The binding site on small ribosomal subunit protein bS6 from Lactobacillus acetotolerans posed a problem of mixed chemistry. Its strands displayed aliphatic and aromatic side chains among charged ones, so a binder had to cover greasy surface without leaving nearby charges poorly partnered. All structures and outcomes described here were predicted by a model, and none was measured.

Target sequence: MATTKYEITYIIKPDVDEESKKAIVDKYDKVIADNDGTMVESKDWGKRHFAYEIDKYREGVYHIMTFTADNVKAVNEFDRLSKIDNAVLRSMTVKLDK

Starting nanobody sequence: QVQLQESGGGLVQPGGSLRLSCTASESFDNFLLMGWYRQISGKERELVARINFVFDLPDYSDSVKGRFTITRDNTKNTVYLQMNSLKRGDTAVYYCNAIYMDDGKQHHIWGQGTQVTVSS

A model of the two together, with the target as the first chain:
Amino acid sequence: MATTKYEITYIIKPDVDEESKKAIVDKYDKVIADNDGTMVESKDWGKRHFAYEIDKYREGVYHIMTFTADNVKAVNEFDRLSKIDNAVLRSMTVKLDK
Amino acid sequence: QVQLQESGGGLVQPGGSLRLSCTASESFDNFLLMGWYRQISGKERELVARINFVFDLPDYSDSVKGRFTITRDNTKNTVYLQMNSLKRGDTAVYYCNAIYMDDGKQHHIWGQGTQVTVSS
Repeated sequence: MATTKYEITYIIKPDVDEESKKAIVDKYDKVIADNDGTMVESKDWGKRHFAYEIDKYREGVYHIMTFTADNVKAVNEFDRLSKIDNAVLRSMTVKLDK
Repeated sequence: QVQLQESGGGLVQPGGSLRLSCTASESFDNFLLMGWYRQISGKERELVARINFVFDLPDYSDSVKGRFTITRDNTKNTVYLQMNSLKRGDTAVYYCNAIYMDDGKQHHIWGQGTQVTVSS
């Protein structure tokens, strides 16, 4: 009841190699776990082409984390870290469920 | 206050097709997610398909992948669910759902539901 389901979608630059992509995904999975989040699903959605350029890129690798949490600590820490991460083009957080 | 109007349900044979429509009373400018859930009799609502409007990213439940396609028409404020290769197990009430931003706050809204019945 106090537990909220969140979904974070983030886009990794397309020129990041597979090993580095995995490290980035593992990093943010750990950020959620270390900040009171309980991961439900962390899924690679693959490389997708954008309708418009984002920072001179026309495509990126989409990753989606779905997790539950009782507070906003995980969301806030992800937001802080992803904003300074050169490998992350964009992110979006949505609160799912009522 | 945003409202959702659903249409397109009905009775269809196994293997048949239907297209559901859901029209929002306002433009999609502040929408985040929009799509369809269904409630099979005796079960909880479950996700069928949705679009992330920020990234134009569709998501499908495993049970409908390859058979259902969600699309949108921004000029008509409408999303469509094309349901192909329908099975008896797809019989349910289908609900349109949207999550949108208004005045810095996230809002959830549901349509009234439309019955889809797959029977010979």

Residues are numbered sequentially along each chain, not by an antibody scheme. At the start, the binder's CDR2 lay over the target's Thr9, Ile11, Trp45, Arg48, Tyr62 and Met92 and formed a salt bridge with Glu7. CDR1 and CDR3 met Val94, and CDR3 also hydrogen-bonded to the backbone of Lys95. Each trial made substitutions in the template, meaning the best design up to that point.

## Trial 1: Asp at 55

Phe55 to Asp, in the binder's CDR2, was predicted to reduce binding. The phenyl ring had rested against the target's Thr9, Ile11, Tyr62 and Met92, whereas the variant could not be placed reliably. A small, charged side chain probably suited this largely nonpolar patch poorly.

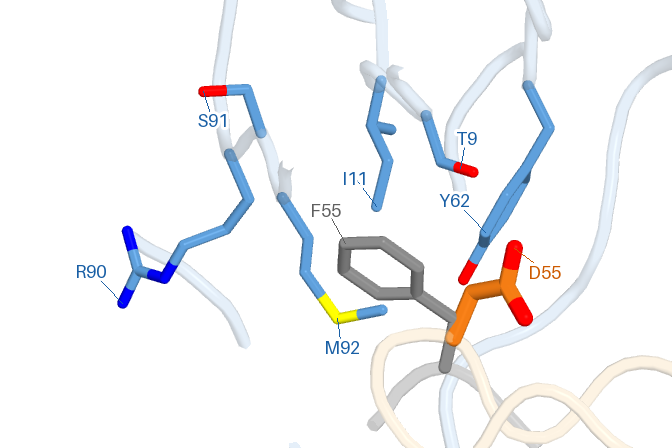
Phe55 to Asp, laid onto the template's pose, near target Thr9, Ile11, Tyr62 and Met92, with the old side chain gray, the new one orange and target residues blue. In every panel, a dashed line is a polar contact in that particular model; the text goes by what most predictions agree on, which may be fewer bonds.

## Trial 2: Ile at 55

The Phe55 to Ile variant looked like a worse binder than the template in the model, and its pose was uncertain. Ile preserved hydrophobicity, which suggested that the patch around target Ile11 and Tyr62 also called for a ring's reach or flat shape.

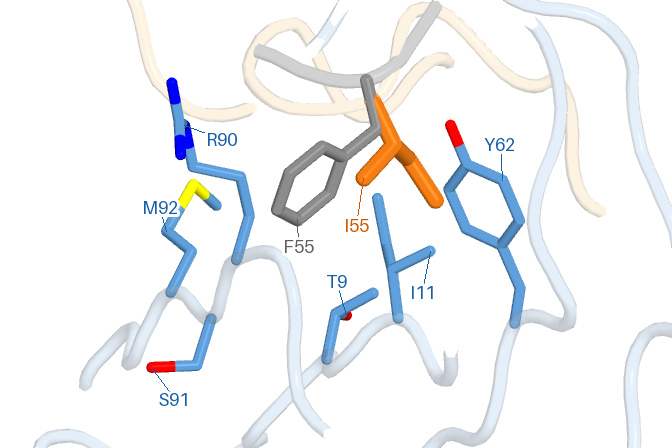
Phe55 to Ile, laid onto the template's pose, beside target Ile11, Tyr62 and Met92.

## Trial 3: positions 55 and 59

When Phe55 to Trp was combined with Asp59 to Tyr, the template remained the better predicted binder. Asp59, also in CDR2, had lain against target Trp45. Either larger side chain might have crowded the interface, but no dependable pose emerged to show which.

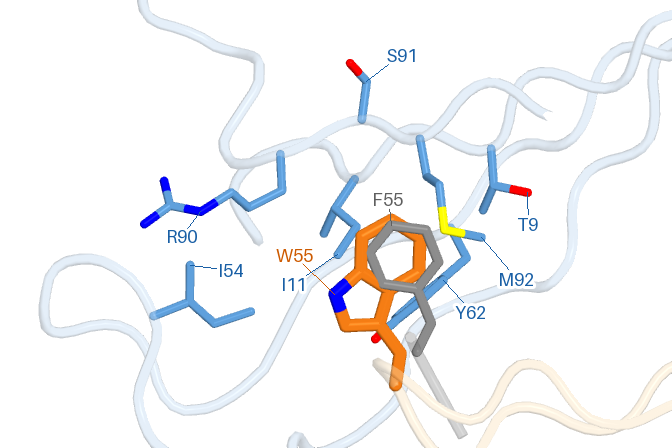
Phe55 to Trp among target Thr9, Ile11, Tyr62 and Met92.

## Trial 4: position 33

With Leu33 to Val in CDR1, the binder was expected to hold the target less tightly. Leu33 had contacted target Val94, and the shorter Val may have fallen short of it, though the variant's placement was unresolved.

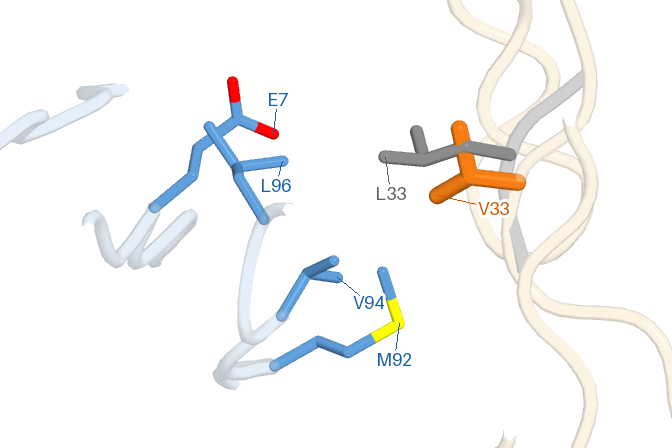
Leu33 to Val near target Glu7, Met92, Val94 and Leu96.

## Trial 5: positions 52 and 106

The variant carrying Asn52 to Ile and Gln106 to Leu showed much weaker predicted binding, with no trustworthy pose. Asn52 in CDR2 had only grazed target Thr9 and Met92, while Gln106 in CDR3 had hydrogen-bonded to the backbone of Lys95. A Leu side chain cannot form such a bond, but the two effects were not separable.

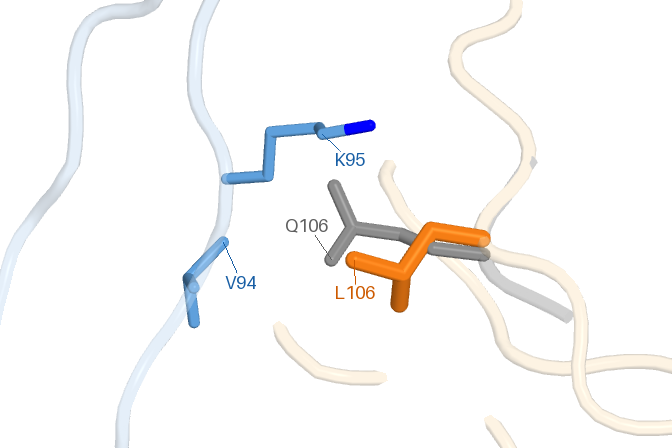
Gln106 to Leu, laid onto the template's pose, beside target Val94 and Lys95.

## Trial 6: positions 55 and 99

For Phe55 to Val with Ile99 to Leu, the predicted call was greatly reduced binding. The pair removed the ring from the target's Ile11 and Tyr62 patch and reshaped a CDR3 contact with Val94. Either could have cost nonpolar fit, and the model settled on no clear arrangement.

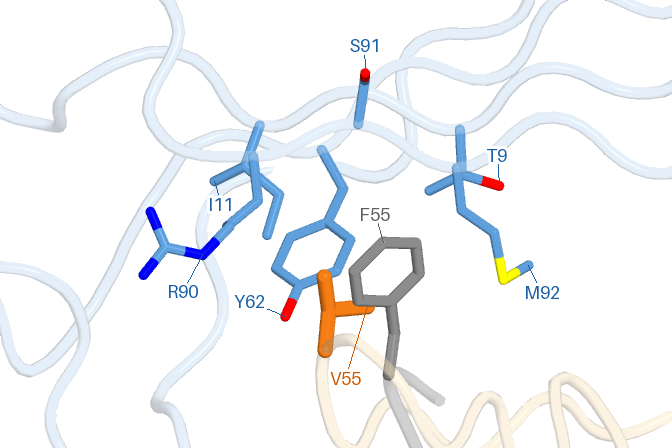
Phe55 to Val near target Thr9, Ile11, Tyr62 and Met92.

## Trial 7: positions 32 and 55

The Leu32 to Pro and Phe55 to Tyr variant looked like a far worse binder in the model. Leu32 had just brushed target Val94, but proline could have distorted CDR1. Tyr kept the ring at 55 and added a hydroxyl. The uncertain pose left their roles unclear.

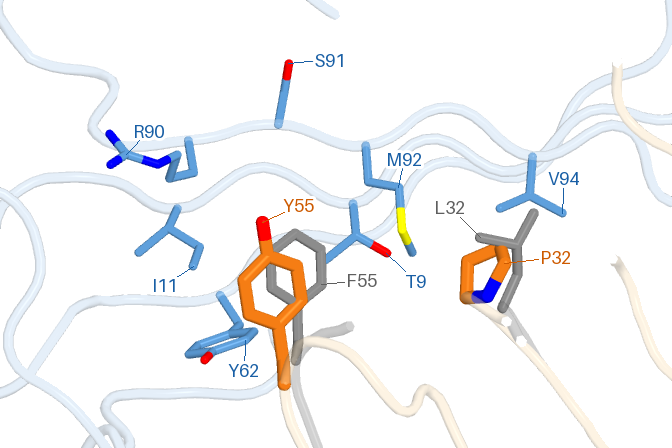
Phe55 to Tyr and Leu32 to Pro with target Ile11, Tyr62, Met92 and Val94.

## Trial 8: position 52

Once Asn52 to Asp went in, the template was by far the better predicted binder, and the variant lacked a credible pose. Asn52's faint contacts with target Thr9 and Met92 did not explain so large a loss. The new negative charge may have been unwelcome near target Glu7.

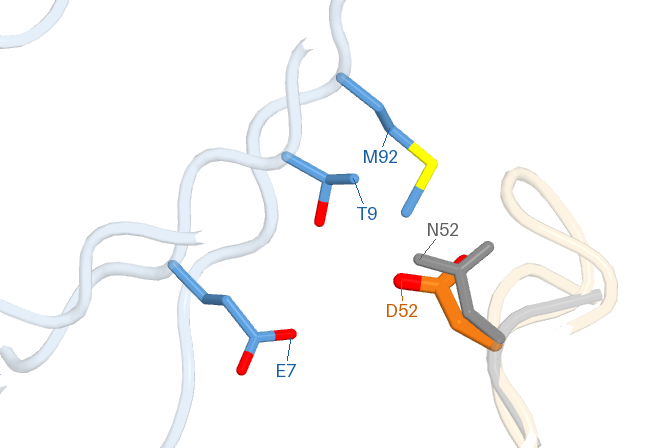
Asn52 to Asp, laid onto the template's pose, near target Glu7, Thr9 and Met92.

## Trial 9: position 50

With Arg50 to Leu in CDR2, the binder was predicted to hold the target far less tightly and could not be positioned with confidence. Arg50 had formed the salt bridge with target Glu7, and Leu presumably left that carboxylate without a partner.

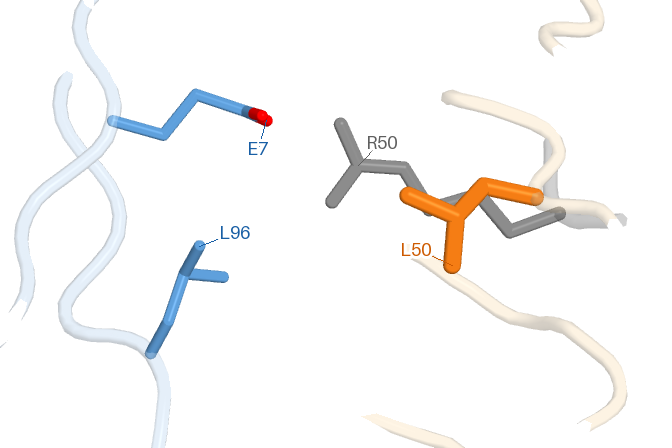
Arg50 to Leu, laid onto the template's pose, near target Glu7 and Leu96.

## Trial 10: positions 33 and 50

Leu33 to Val together with Arg50 to Met gave much weaker computed binding and an unreliable pose. The loss exceeded that of Val33 alone, suggesting that Met, though long and flexible, could not replace Arg's charge opposite target Glu7.

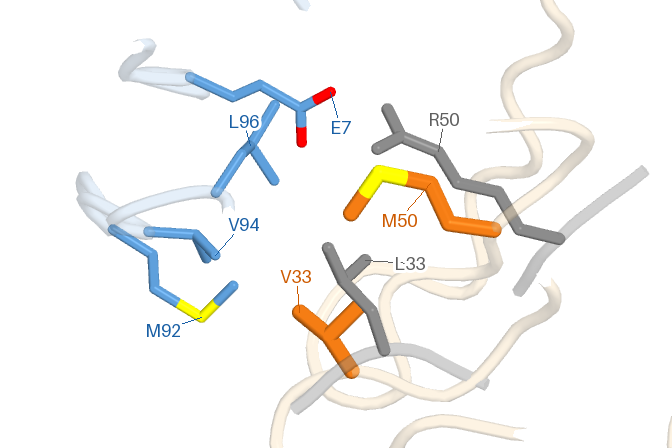
Leu33 to Val and Arg50 to Met near target Glu7, Met92, Val94 and Leu96.

## Trial 11: position 32

For Leu32 to Pro alone, the predicted call was reduced binding, again without a settled pose. Leu32's contact with target Val94 had been marginal, so a constrained backbone seemed the likelier cause. The loss was smaller than in trial 7, implying that Tyr55 had not helped in that pairing.

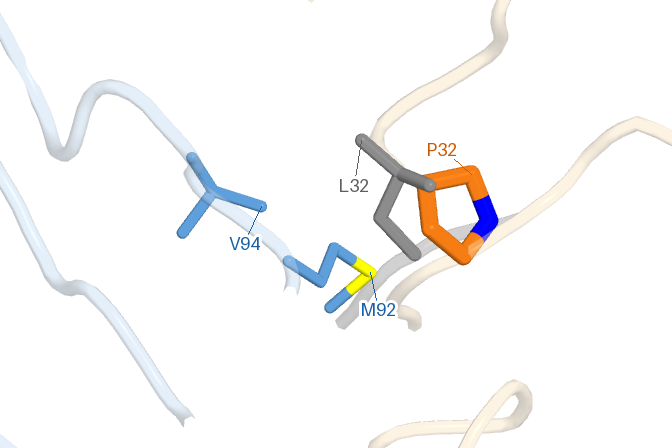
Leu32 to Pro beside target Met92 and Val94.

## Trial 12: position 58

The Pro58 to Ile variant looked like a far better binder in the model and became the template. This CDR2 position only skimmed target Trp45 before and after, so its own contacts did not explain the gain. Binder Phe55 newly reached target Arg90, and removing proline's constraint may have let the loop seat better.

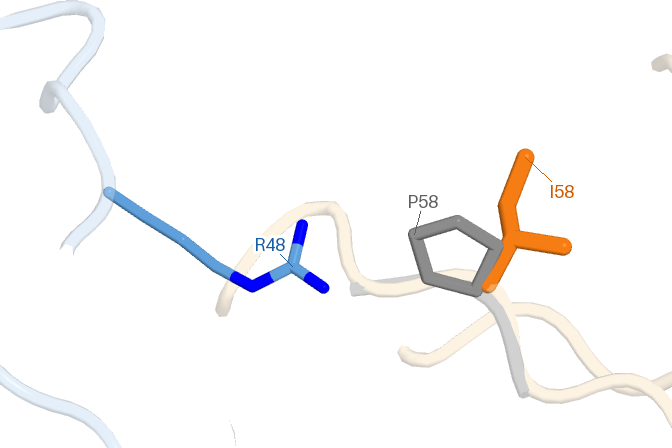
Pro58 to Ile near target Arg48.

## Trial 13: positions 33 and 101

With Leu33 to Tyr and Met101 to Glu, the template was outperformed in predicted binding, and both substitutions were carried forward. Where Leu had met only target Val94, Tyr33 lay against Glu7, Met92, Val94 and Leu96 and hydrogen-bonded to Glu7. A ring with a polar tip plausibly suited this boundary between greasy and charged surface.

Binder Leu32 gained contact with Met92, and Gln106 traded its packing against Lys95 for a hydrogen bond to the Thr93 backbone. Position 101 in CDR3 had no persistent target contact as Met or Glu, although its contribution was not isolated.

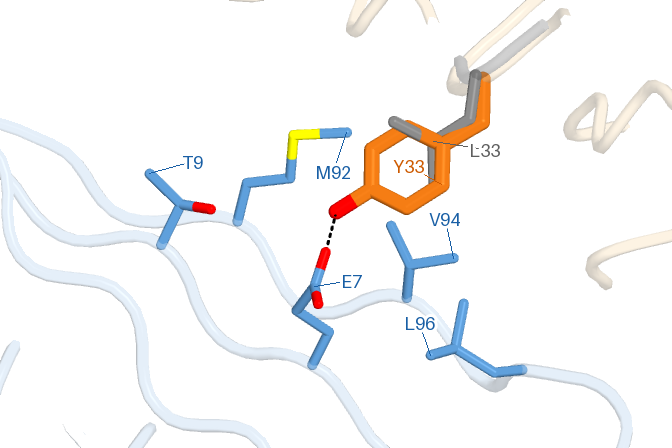
Leu33 to Tyr among target Glu7, Met92, Val94 and Leu96.

## Trial 14: positions 59 and 108

Carrying Asp59 to Glu and His108 to Tyr, the binder was expected to grip the target much less firmly. Glu59 still met target Trp45 but brought its charge close to Glu7 and Glu41, probably causing repulsion. In CDR3, Tyr108 kept the hydrogen bond to the Lys95 backbone but lost the one His had made to Asp97. Binder Leu32, Tyr33 and Leu57 also lost contact with Met92, Leu96 and Trp45, respectively.

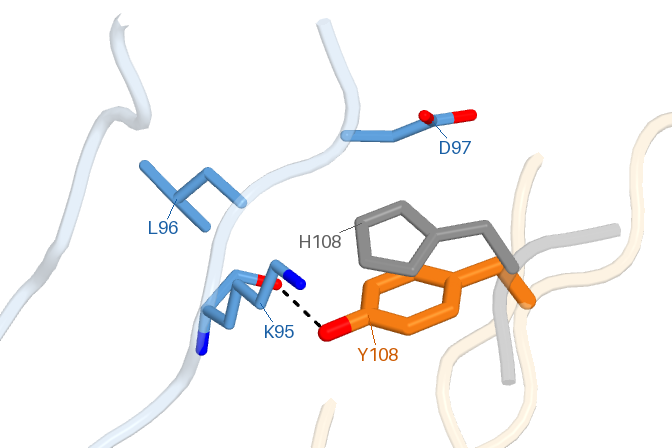
His108 to Tyr beside target Lys95, Leu96 and Asp97.

## Trial 15: position 50

The Arg50 to His variant showed far weaker predicted binding than the template. The salt bridge dwindled to a glancing contact with target Glu7, consistent with His being shorter and mostly neutral. Binder Leu32 also lost its contact with Met92, and His108 its hydrogen bond to Asp97.

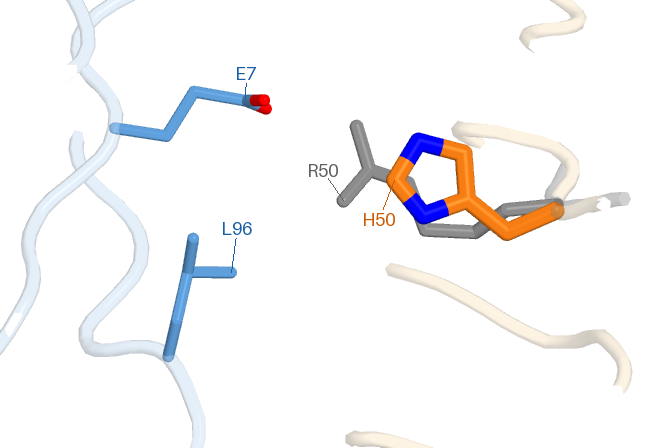
Arg50 to His near target Glu7 and Leu96.

## Trial 16: positions 32 and 59

For Leu32 to Phe with Asp59 to Asn, the predicted call was sharply reduced binding. Leu32 had touched target Met92 and Val94, while Phe retained only Val94. Asn59 stayed against Trp45 but lacked Asp's charge. These modest contact changes did not fully account for the loss.

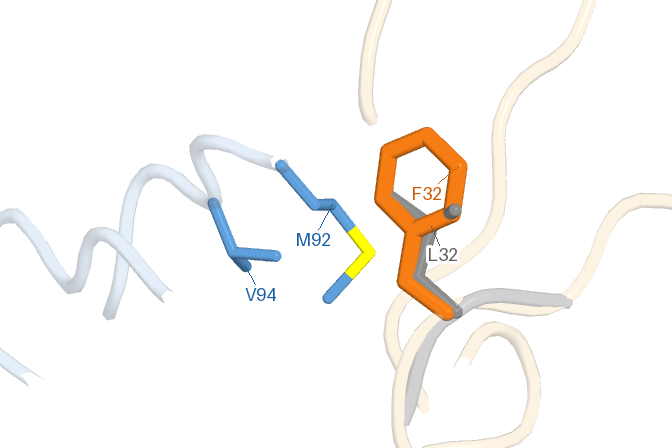
Leu32 to Phe beside target Met92 and Val94.

## Trial 17: positions 55 and 108

The Phe55 to Tyr and His108 to Asn variant looked like a better binder in the model and became the template. Tyr55 kept target Thr9, Ile11, Tyr62 and Met92 but gave up Arg90 and Ser91. Asn108 lost His's hydrogen bonds to the Lys95 backbone and Asp97, remaining only loosely in touch with that stretch. The contacts therefore did not explain the gain, and neither substitution could be credited alone.

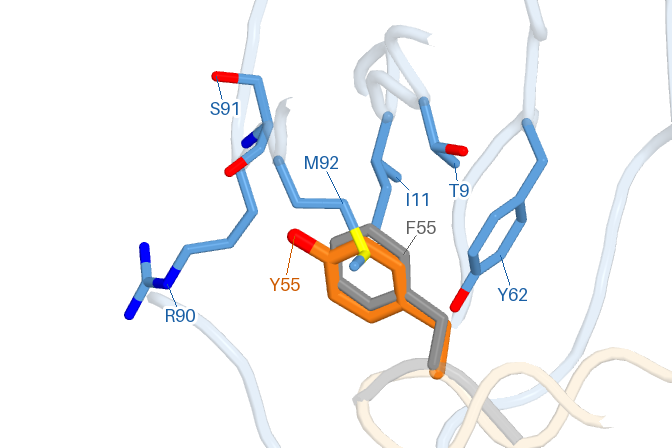
Phe55 to Tyr among target Thr9, Ile11, Tyr62, Arg90, Ser91 and Met92.

## Trial 18: positions 33 and 55

When Tyr33 to Leu and Tyr55 to Phe went in together, the template remained the better predicted binder. Phe55 met the same target residues as Tyr, but Leu33 lost the Glu7 hydrogen bond and kept only Val94. Binder Leu32 left Met92 and Val94, and Asn52 left Met92. This pointed toward position 33, without isolating it.

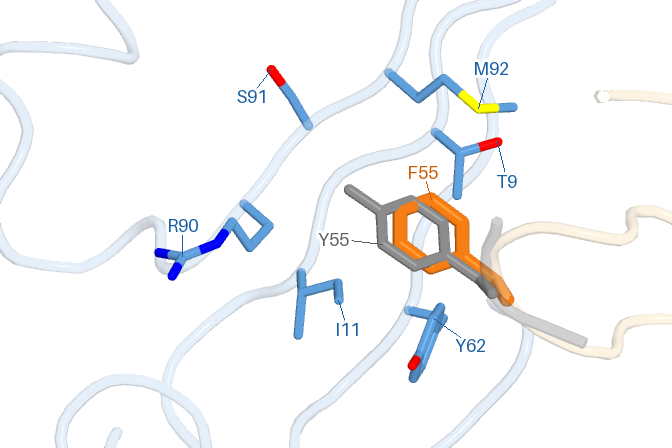
Tyr55 to Phe near target Thr9, Ile11, Tyr62 and Met92.

## Trial 19: positions 59 and 108

With Asp59 to Phe and Asn108 to Tyr, the binder was predicted to hold the target far less tightly. Phe59 still met target Trp45, and Tyr108 gained a hydrogen bond to the Lys95 backbone and closer contact with Lys95, Leu96 and Asp97. The only contact lost was between binder Leu32 and Val94, so the contacts offered little explanation.

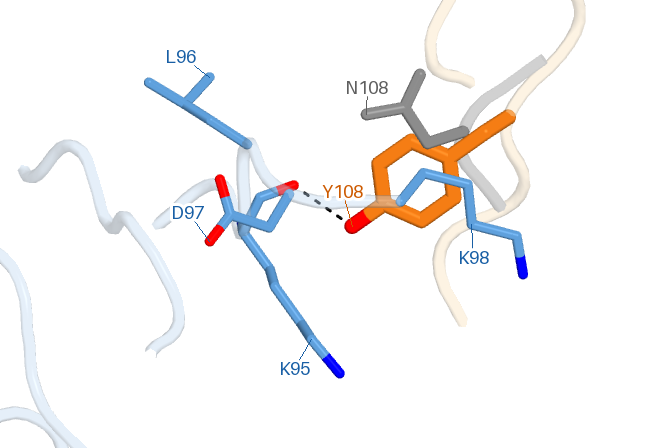
Asn108 to Tyr beside target Lys95, Leu96, Asp97 and Lys98.

## What the target favored

The best design came from trial 17 and carried Leu33 to Tyr, Phe55 to Tyr, Pro58 to Ile, Met101 to Glu and His108 to Asn. It was predicted to bind far better than the starting nanobody, with a confidently modelled interface.

Final sequence: QVQLQESGGGLVQPGGSLRLSCTASESFDNFLYMGWYRQISGKERELVARINFVYDLIDYSDSVKGRFTITRDNTKNTVYLQMNSLKRGDTAVYYCNAIYEDDGKQHNIWGQGTQVTVSS

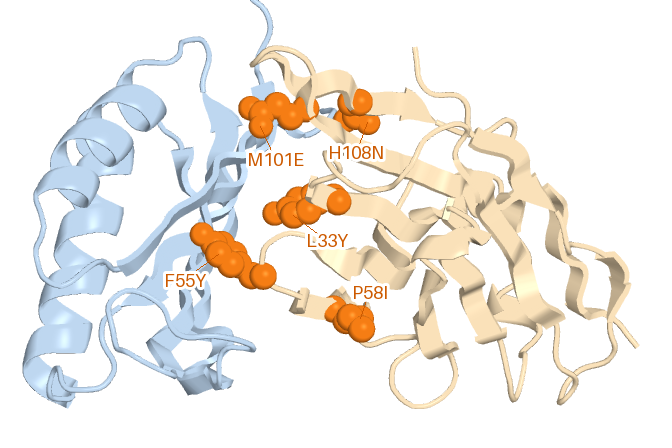
The final complex, with the target pale blue, the binder pale orange and side chains that differ from the start as orange spheres.

The predictions favored Arg at binder position 50 to pair with target Glu7, Tyr at 33 to span Glu7, Val94 and Leu96, and a six-membered aromatic ring at 55 over Thr9, Ile11, Tyr62 and Met92. Ile in place of Pro at 58 gave the largest gain, apparently indirectly.

Around this core, binder Leu32, Asn52, Val54 and Ile99 covered target Met92 and Val94, Leu57 met Arg48 and Tyr62, and Asp59 met Trp45. Gln106 hydrogen-bonded to the backbone of Thr93 and Lys95, and framework Trp110 to Asp97. Binder Lys65 remained near the like-charged target Lys43 and was never varied.

The predictions argued against replacing Arg50, shortening the side chain at 33, removing the ring at 55, placing Pro at 32 or adding negative charge near Glu7. Every variant that replaced Asp59 or put Tyr at 108 also fared worse, but always with a second substitution, so those cautions were less certain.